Reshaping a nanobody against a Bacteroidales DUF4258 domain-containing protein

The starting design is a nanobody (VHH) lying across its target's N-terminus and neighbouring strands. All structures and binding outcomes here are computed predictions rather than measurements.

Target: MLDSMKFIFSKHAEEQMLRRGLDKDQVLTVIQNPDEIIADDSEEVVIFQSVIKENEQLFLLRVFINRSKQPKRIVTLYKTTKIKKYYEGKI

Starting design: QVKLEESGGGSVQTGGSLRLTCAASGRTPLNYNMGWFRQAPGKEREFVSGIQKVLGLTGYADSVKGRFTISRDNAKNTVDLQMNSLKPEDTAIYYCAAYRVTPTGLYDEDLAYWGQGTQVTVSS

A model of the two together, with the target as the first chain:
Amino acid sequence: MLDSMKFIFSKHAEEQMLRRGLDKDQVLTVIQNPDEIIADDSEEVVIFQSVIKENEQLFLLRVFINRSKQPKRIVTLYKTTKIKKYYEGKI
Amino acid sequence: QVKLEESGGGSVQTGGSLRLTCAASGRTPLNYNMGWFRQAPGKEREFVSGIQKVLGLTGYADSVKGRFTISRDNAKNTVDLQMNSLKPEDTAIYYCAAYRVTPTGLYDEDLAYWGQGTQVTVSS
């Protein structure tokens, strides 16, 4: 439903994607359809996160976005099995 | 609880313009979008345009791209739809919605909040 906005992926974010087997479409899907957003009005960096399933295992994909400039920058991301540590929704 | 009230509907001739406004009272979760859906007589309600709260991502149905512009005023808690170059095919009841998109890209109607709708009529 939402069109993609242009995002710049930082070099660090691209390296993390390569190490973890994530592609840009997975990351953009989390940004377009997040399960949760963690945002403070005063902070430039916001977190978009969703539970994803890979090979019958659940991960939380967390995407860190600097929204202060255009195009917005994906500064880092990671996936974790420690879902309850960061996620308030129901699995 | 969220309440959504649409305004700005009416009748215009082909090629005309209208601006719809949706005023929201109450709060939705940060991952809800605000947007517009429409329903023409005898048709199912369809997505028109949406705008994301935190990043301001916008989206448009293919049939309205380049003619409609969605915008948001956080201070007034309103979302506007500027409709230019209107066609008879745009005739419908337009509904403001607060909605969430599922992981498959479909919105969840059961969790959406809906306004009462405003009529837009475009004559030849």

Numbering is sequential along each chain, not by an antibody scheme. In the binder's CDR2 loop, Val54, Leu55 and Leu57 cover a hydrophobic patch around target Phe7 and Phe48. CDR1 meets target residues Pro34 to Ala39, while CDR3 reaches target Met1, Asn33 and Asp35. Each design is made from, and compared with, the best so far, called the template.

Problem. In CDR3, Leu106 has no steady contact and Tyr107 rests on target Met1. Does L106G/Y107V at least match the template?

Solution. Yes, it is predicted to surpass it, and becomes the template. Both new residues only graze Met1, while binder Arg100 trades its salt bridge with target Asp35 for hydrogen bonds to target Asn33 and Pro34. Smaller side chains may let the loop resettle.

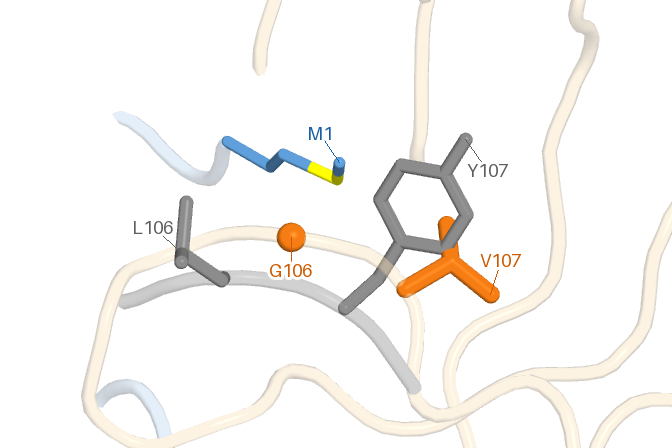
L106G/Y107V beside target Met1, with old side chains gray, new ones orange and target residues blue. Only one of the repeated predictions is pictured each time, with dashes for its possible hydrogen bonds; the description keeps to bonds found in a majority of the models.

Problem. Binder Leu55 touches target Phe7, Phe48, Ile65 and Lys72, and Arg100 bonds to target Asn33 and Pro34. Is binding gained or reduced with L55V/R100A?

Solution. Greatly reduced, the prediction says. Val55 misses Phe7 and Ile65, and Ala100 has no steady partner. Either shortening could be responsible.

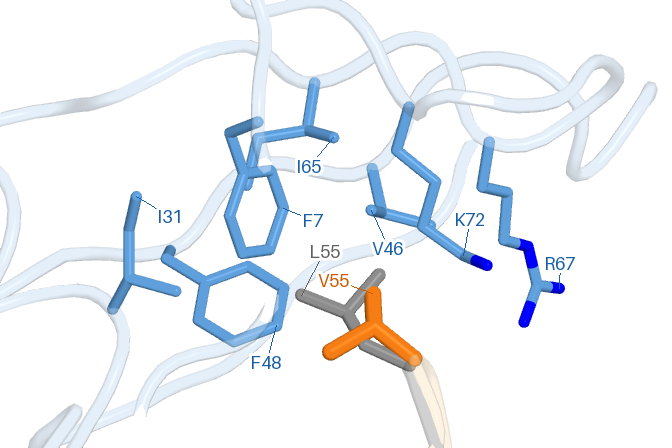
L55V among target Phe7, Phe48, Ile65 and Lys72.

Problem. Binder Val54 sits against target Ile37, Val46 and Phe48, and Gly105 in CDR3 grazes target Met1. How does V54T/G105L rate?

Solution. Harmful, as modelled. Thr54 keeps those neighbours and Leu105 reaches target Gln32, but a hydroxyl may be costly in such oily surroundings.

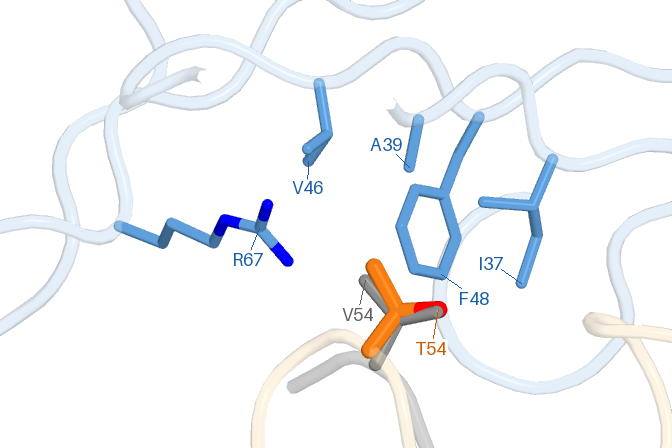
V54T beside target Ile37, Val46 and Phe48.

Problem. Binder Asn31 bonds to the target backbone at Pro34 and Asp35, Thr58 does so at Asp3, and Val54 and Leu55 cover the patch. Would N31K/V54P/L55E/T58K compromise the hold?

Solution. Yes, the predicted loss is severe, and the binder cannot be placed reliably. Burying glutamate in the patch is one plausible cause.

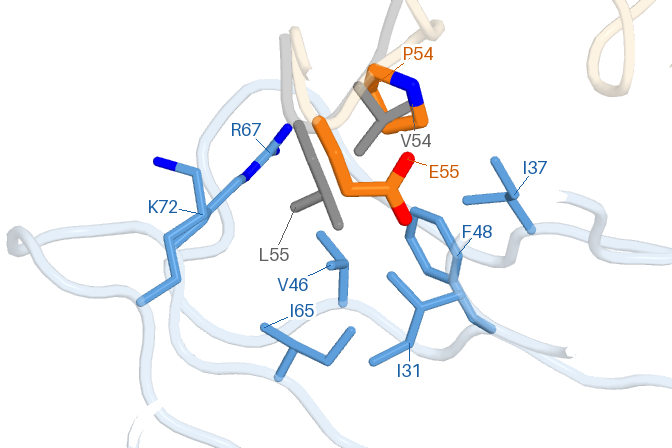
V54P/L55E laid onto the template's pose, near target Ile37, Phe48 and Ile65.

Problem. Binder Asn31 bonds to the target backbone, and Val107 skims target Met1. Is N31I/V107E at least as good as the template?

Solution. No, it is predicted to fall short. Binder Ile31 lies against target Pro34, Glu36 and Ile37 but cannot make asparagine's hydrogen bonds. Glu107 bonds to Met1's backbone, while binder Phe37, Phe47 and Tyr99 leave that residue. Either loss may matter.

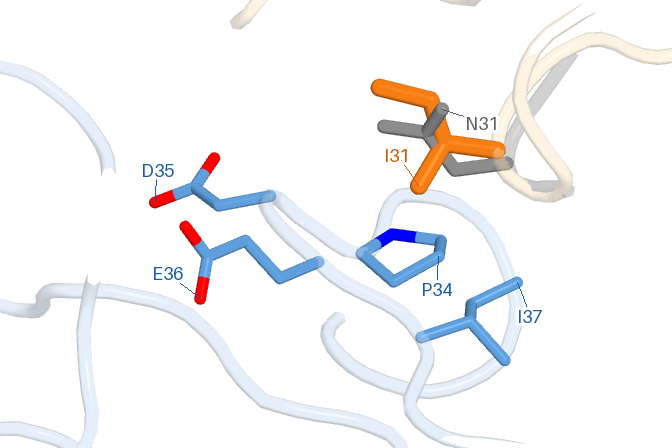
N31I beside target Pro34, Asp35, Glu36 and Ile37.

Problem. Binder Val54 and Leu55 occupy the patch, Thr58 pairs with target Asp3, and Arg100 bonds to target Asn33 and Pro34. Does V54W/L55M/T58F/R100W gain or reduce binding?

Solution. Predicted binding drops sharply, with no dependable pose. The larger side chains may simply not fit.

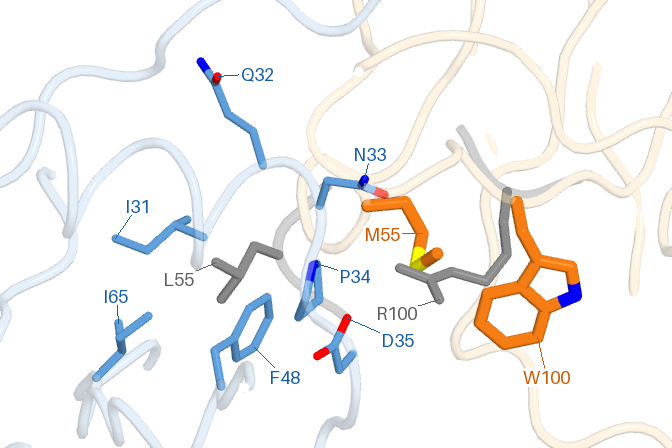
L55M/R100W laid onto the template's pose, near target Asn33, Asp35 and Phe48.

Problem. Binder Gly50 grazes target Leu2, Val54 and Leu55 meet the patch, and Arg100 holds target Asn33 and Pro34. How does G50T/V54I/L55I/R100E rate?

Solution. Very harmful in the prediction, which settles on no clear pose. Glutamate may repel target Asp35, and the β-branched replacements may crowd CDR2.

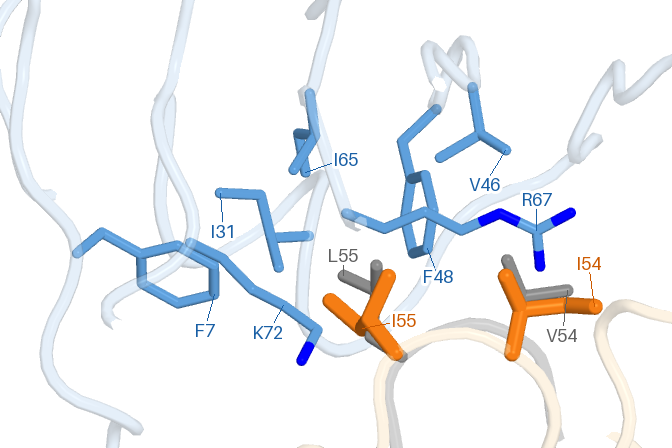
V54I/L55I near target Phe7, Val46 and Phe48.

Problem. In CDR3, Val101's backbone bonds to target Asn33, and Thr104 has no steady partner. Would V101N/T104S loosen the hold?

Solution. Unlikely; the computed hold is about the same, and the template stays. Asn101 only brushes the target and binder Arg100 loses its bond to target Asn33, but a new one from binder Thr102 may compensate.

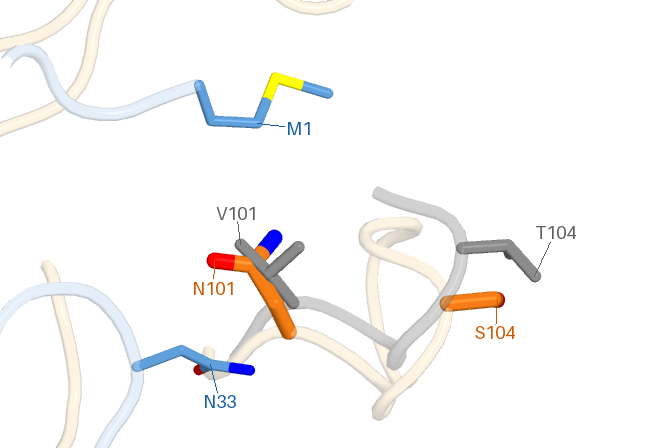
V101N/T104S with target Met1 and Asn33.

Problem. Neither Thr28 in CDR1 nor Lys53 in CDR2 steadily touches the target. Does T28I/K53R clear the template's bar?

Solution. Yes, it is predicted to bind better and is carried forward. Neither new residue makes steady contact, so the cause is unclear. Elsewhere, binder Tyr60 and Lys65 engage target Asp3, and Arg100 regains its salt bridge with target Asp35.

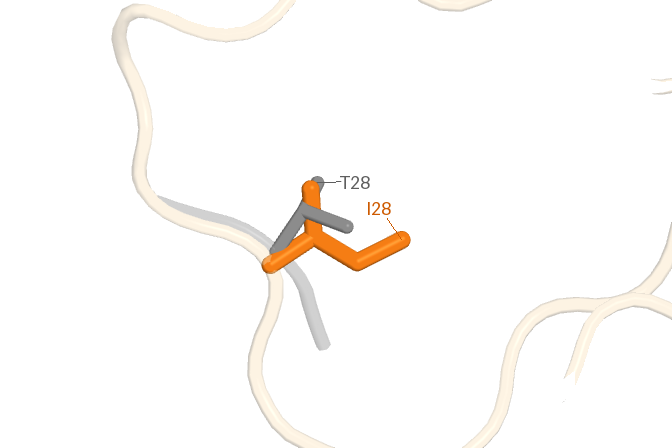
T28I, with no target residue near enough to draw.

Problem. Binder Asn33 in CDR1 grazes target Leu2. In CDR3, Tyr99 rests on target Met1, Val101 touches target Met1 and Asn33, and Thr104 is unengaged. Is binding gained or reduced with N33L/Y99F/V101P/T104S?

Solution. Gained, as computed, making this the template. Leu33 nestles against Leu2, Phe99 keeps Met1, and Pro101 keeps the backbone bond to target Asn33. The leucine pairing may help, though no mutation is isolated.

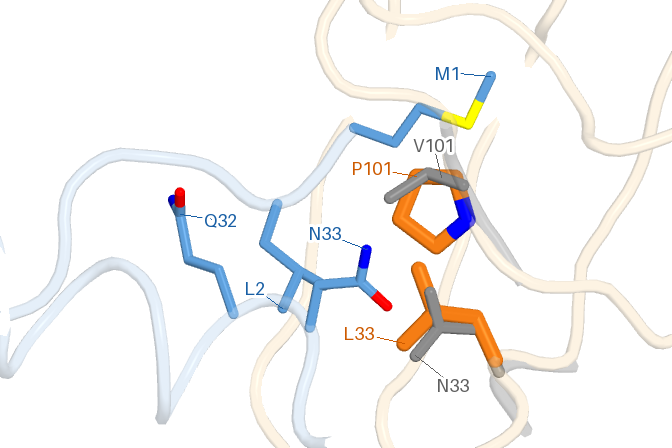
N33L/V101P beside target Met1, Leu2 and Asn33.

Problem. Binder Leu33 leans on target Leu2, and Gly59 in CDR2 skims target Met1, Leu2 and Asp3. Would L33Y/G59P compromise the hold?

Solution. Yes, a weaker hold is predicted. Tyr33 bonds to target Gln32's backbone instead, Pro59 only brushes Met1, and framework Phe37 and Phe47 lose Met1. The target's N-terminus seems to be unseated.

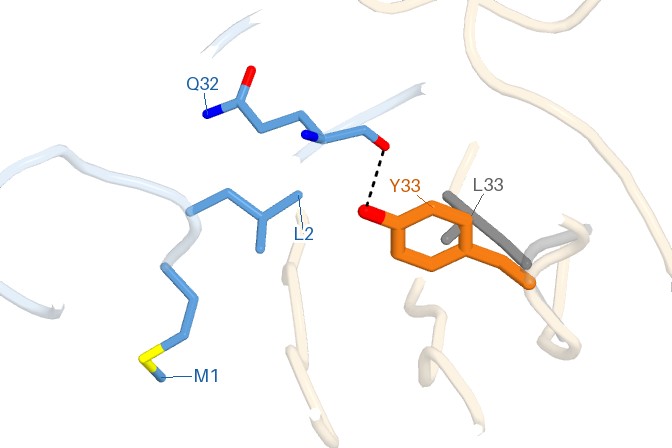
L33Y near target Met1, Leu2 and Gln32.

Problem. Binder Gly59 borders the target's N-terminus, and Phe99 contacts target Met1. Does G59N/F99T measure up to the template?

Solution. No, it is predicted to fall far short. Asn59 bonds to Met1's backbone, but Thr99 has no steady contact, and binder Leu33 and Gln52 lose target Leu2. The new bond probably cannot repay the lost packing.

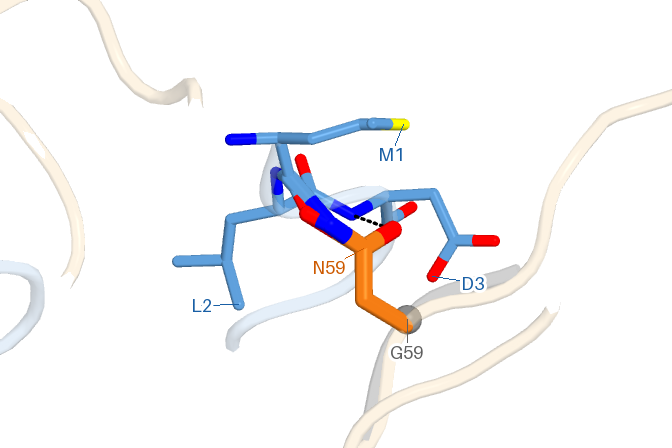
G59N beside target Met1, Leu2 and Asp3.

Problem. Binder Asn31 bonds to target Pro34 and Asp35, and Gly59 skims the target's N-terminus. Is binding gained or reduced with N31Y/G59D?

Solution. Much reduced, in the model. Tyr31 touches the strand without hydrogen bonding. Asp59 engages target Met1, apparently displacing binder Phe37 and Phe47, and binder Thr58 loses its backbone pairing with target Asp3.

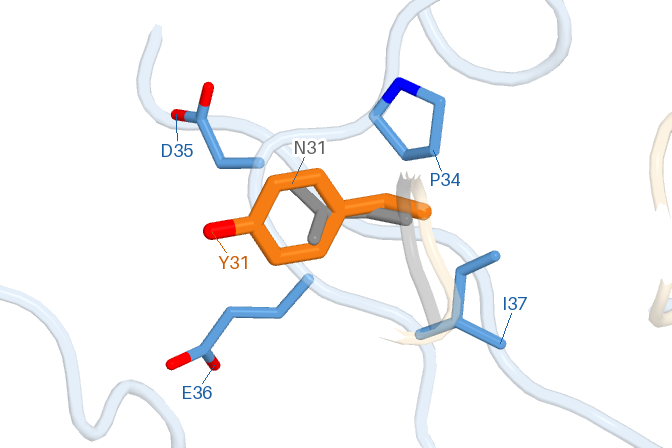
N31Y along target Pro34, Asp35, Glu36 and Ile37.

Problem. Binder Asn31 holds the target backbone, and Leu33 meets target Leu2. How does N31Y/L33P rate?

Solution. It is expected to be very harmful. Pro33 keeps Leu2, but Tyr31 again makes no hydrogen bonds, and binder Leu57 loses target Phe7. The recurrence suggests asparagine's bonds matter, though proline may also distort the loop.

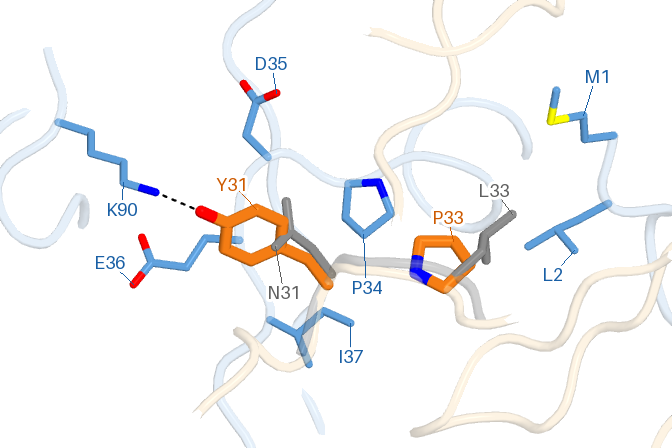
N31Y/L33P near target Leu2, Asp35 and Ile37.

Problem. Binder Leu57 touches target Leu2, Met5 and Phe7, and Phe99 touches target Met1. Would L57N/F99I weaken the hold?

Solution. Yes, according to the prediction. Asn57 keeps only Met5, and Ile99 loses Met1. Both sites probably prefer the template's fuller hydrophobic cover.

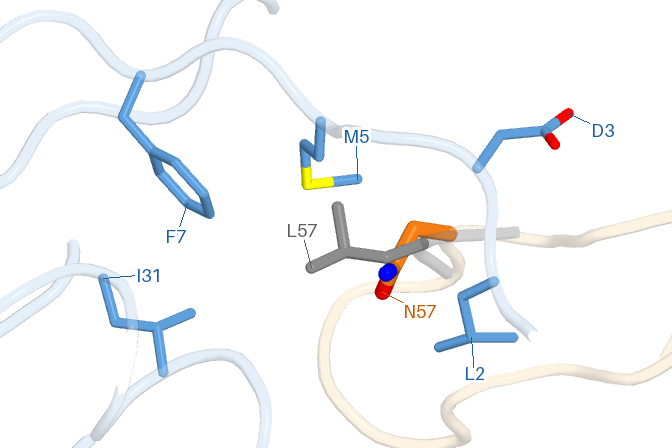
L57N among target Leu2, Met5 and Phe7.

Problem. Binder Asn31 bonds to the target backbone, Leu57 covers the patch, Gly59 skims the N-terminus, and Pro101 holds target Asn33. Does N31M/L57W/G59K/P101H at least equal the template?

Solution. No, its computed binding is weaker. Trp57 spreads across the patch, Lys59 forms a salt bridge with target Asp3, and His101 keeps proline's contacts. These gains may be outweighed by Met31's lack of hydrogen bonds and by lost packing from binder Leu33 and Phe37.

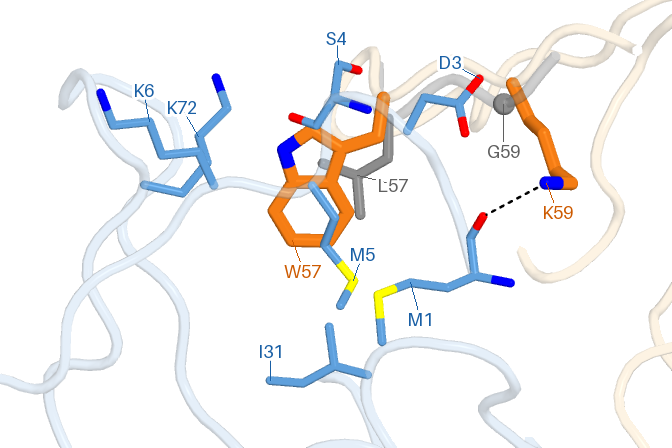
L57W/G59K near target Met1, Asp3, Ser4 and Met5.

Problem. Binder Leu33 meets target Leu2, Val54 sits in the patch, Arg100 holds target Asn33, Pro34 and Asp35, and Gly105 grazes target Met1. Is binding gained or reduced with L33N/V54A/R100K/G105T?

Solution. A large reduction is predicted. Ala54 misses target Val46, and the other new residues make only glancing contact. Lys100's detachment suggests that charge alone cannot replace arginine.

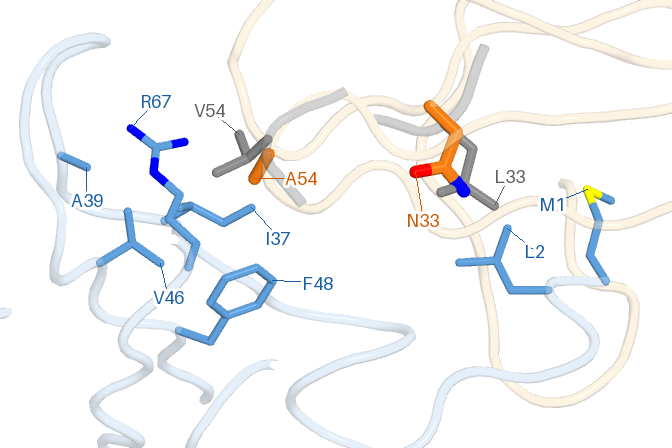
L33N/V54A near target Leu2, Val46 and Phe48.

Problem. Binder Val54 touches target Ile37, Val46 and Phe48, and Phe99 rests on target Met1. How does V54M/F99H rate?

Solution. Harmful, by prediction. Met54 keeps valine's neighbours and also lies against target Arg67, while His99 keeps Met1, so the contacts do not explain the decline.

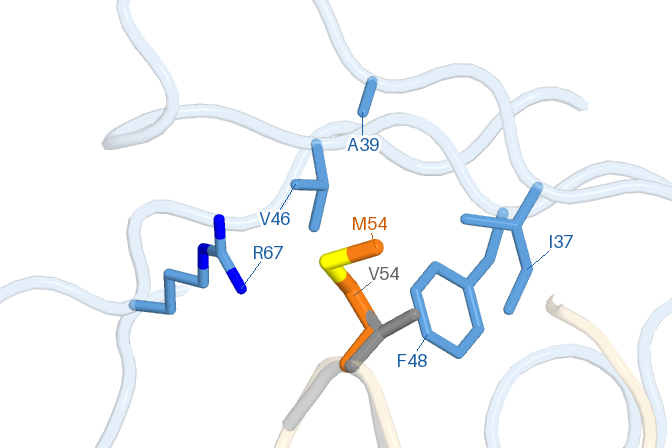
V54M beside target Ile37, Val46, Phe48 and Arg67.

The best design overall combines L106G/Y107V, T28I/K53R and N33L/Y99F/V101P/T104S. It is predicted to bind far better than the start, with a confidently modelled interface.

Final design: QVKLEESGGGSVQTGGSLRLTCAASGRIPLNYLMGWFRQAPGKEREFVSGIQRVLGLTGYADSVKGRFTISRDNAKNTVDLQMNSLKPEDTAIYYCAAFRPTPSGGVDEDLAYWGQGTQVTVSS

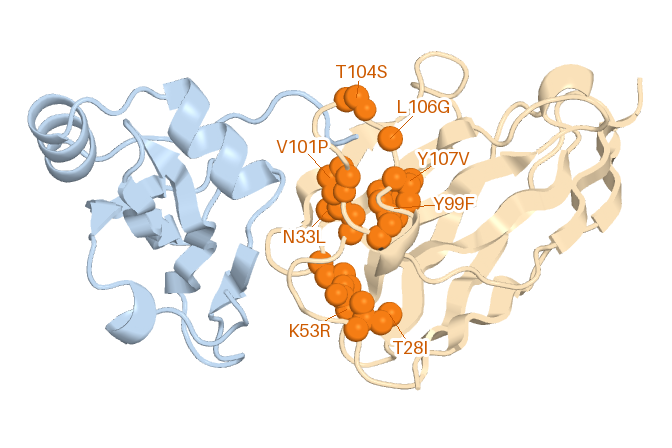
The final complex, with the target pale blue, the binder pale orange and side chains changed from the start as orange spheres.

Because mutations always come in groups, the lessons for single positions are inferences. The predictions favor moderate aliphatic side chains on the target's Phe7 and Phe48 patch, namely binder Val54, Leu55 and Leu57. They also favor enclosing target Met1 and Leu2 with binder Leu33, Phe37, Phe47 and Phe99, with Gly59 leaving room. Polar anchors complete the interface: binder Asn31 on the backbone of target Pro34 and Asp35, binder Arg100 and Pro101 around target Asn33 to Asp35, and binder Thr58, Tyr60 and Lys65 on target Asp3.

The predictions argue against replacing binder Asn31 or Arg100, adding a side chain at 59, putting a polar or nonaromatic residue in place of Phe99, or changing the size, shape or polarity of the residues on the patch, even when doing so adds contacts.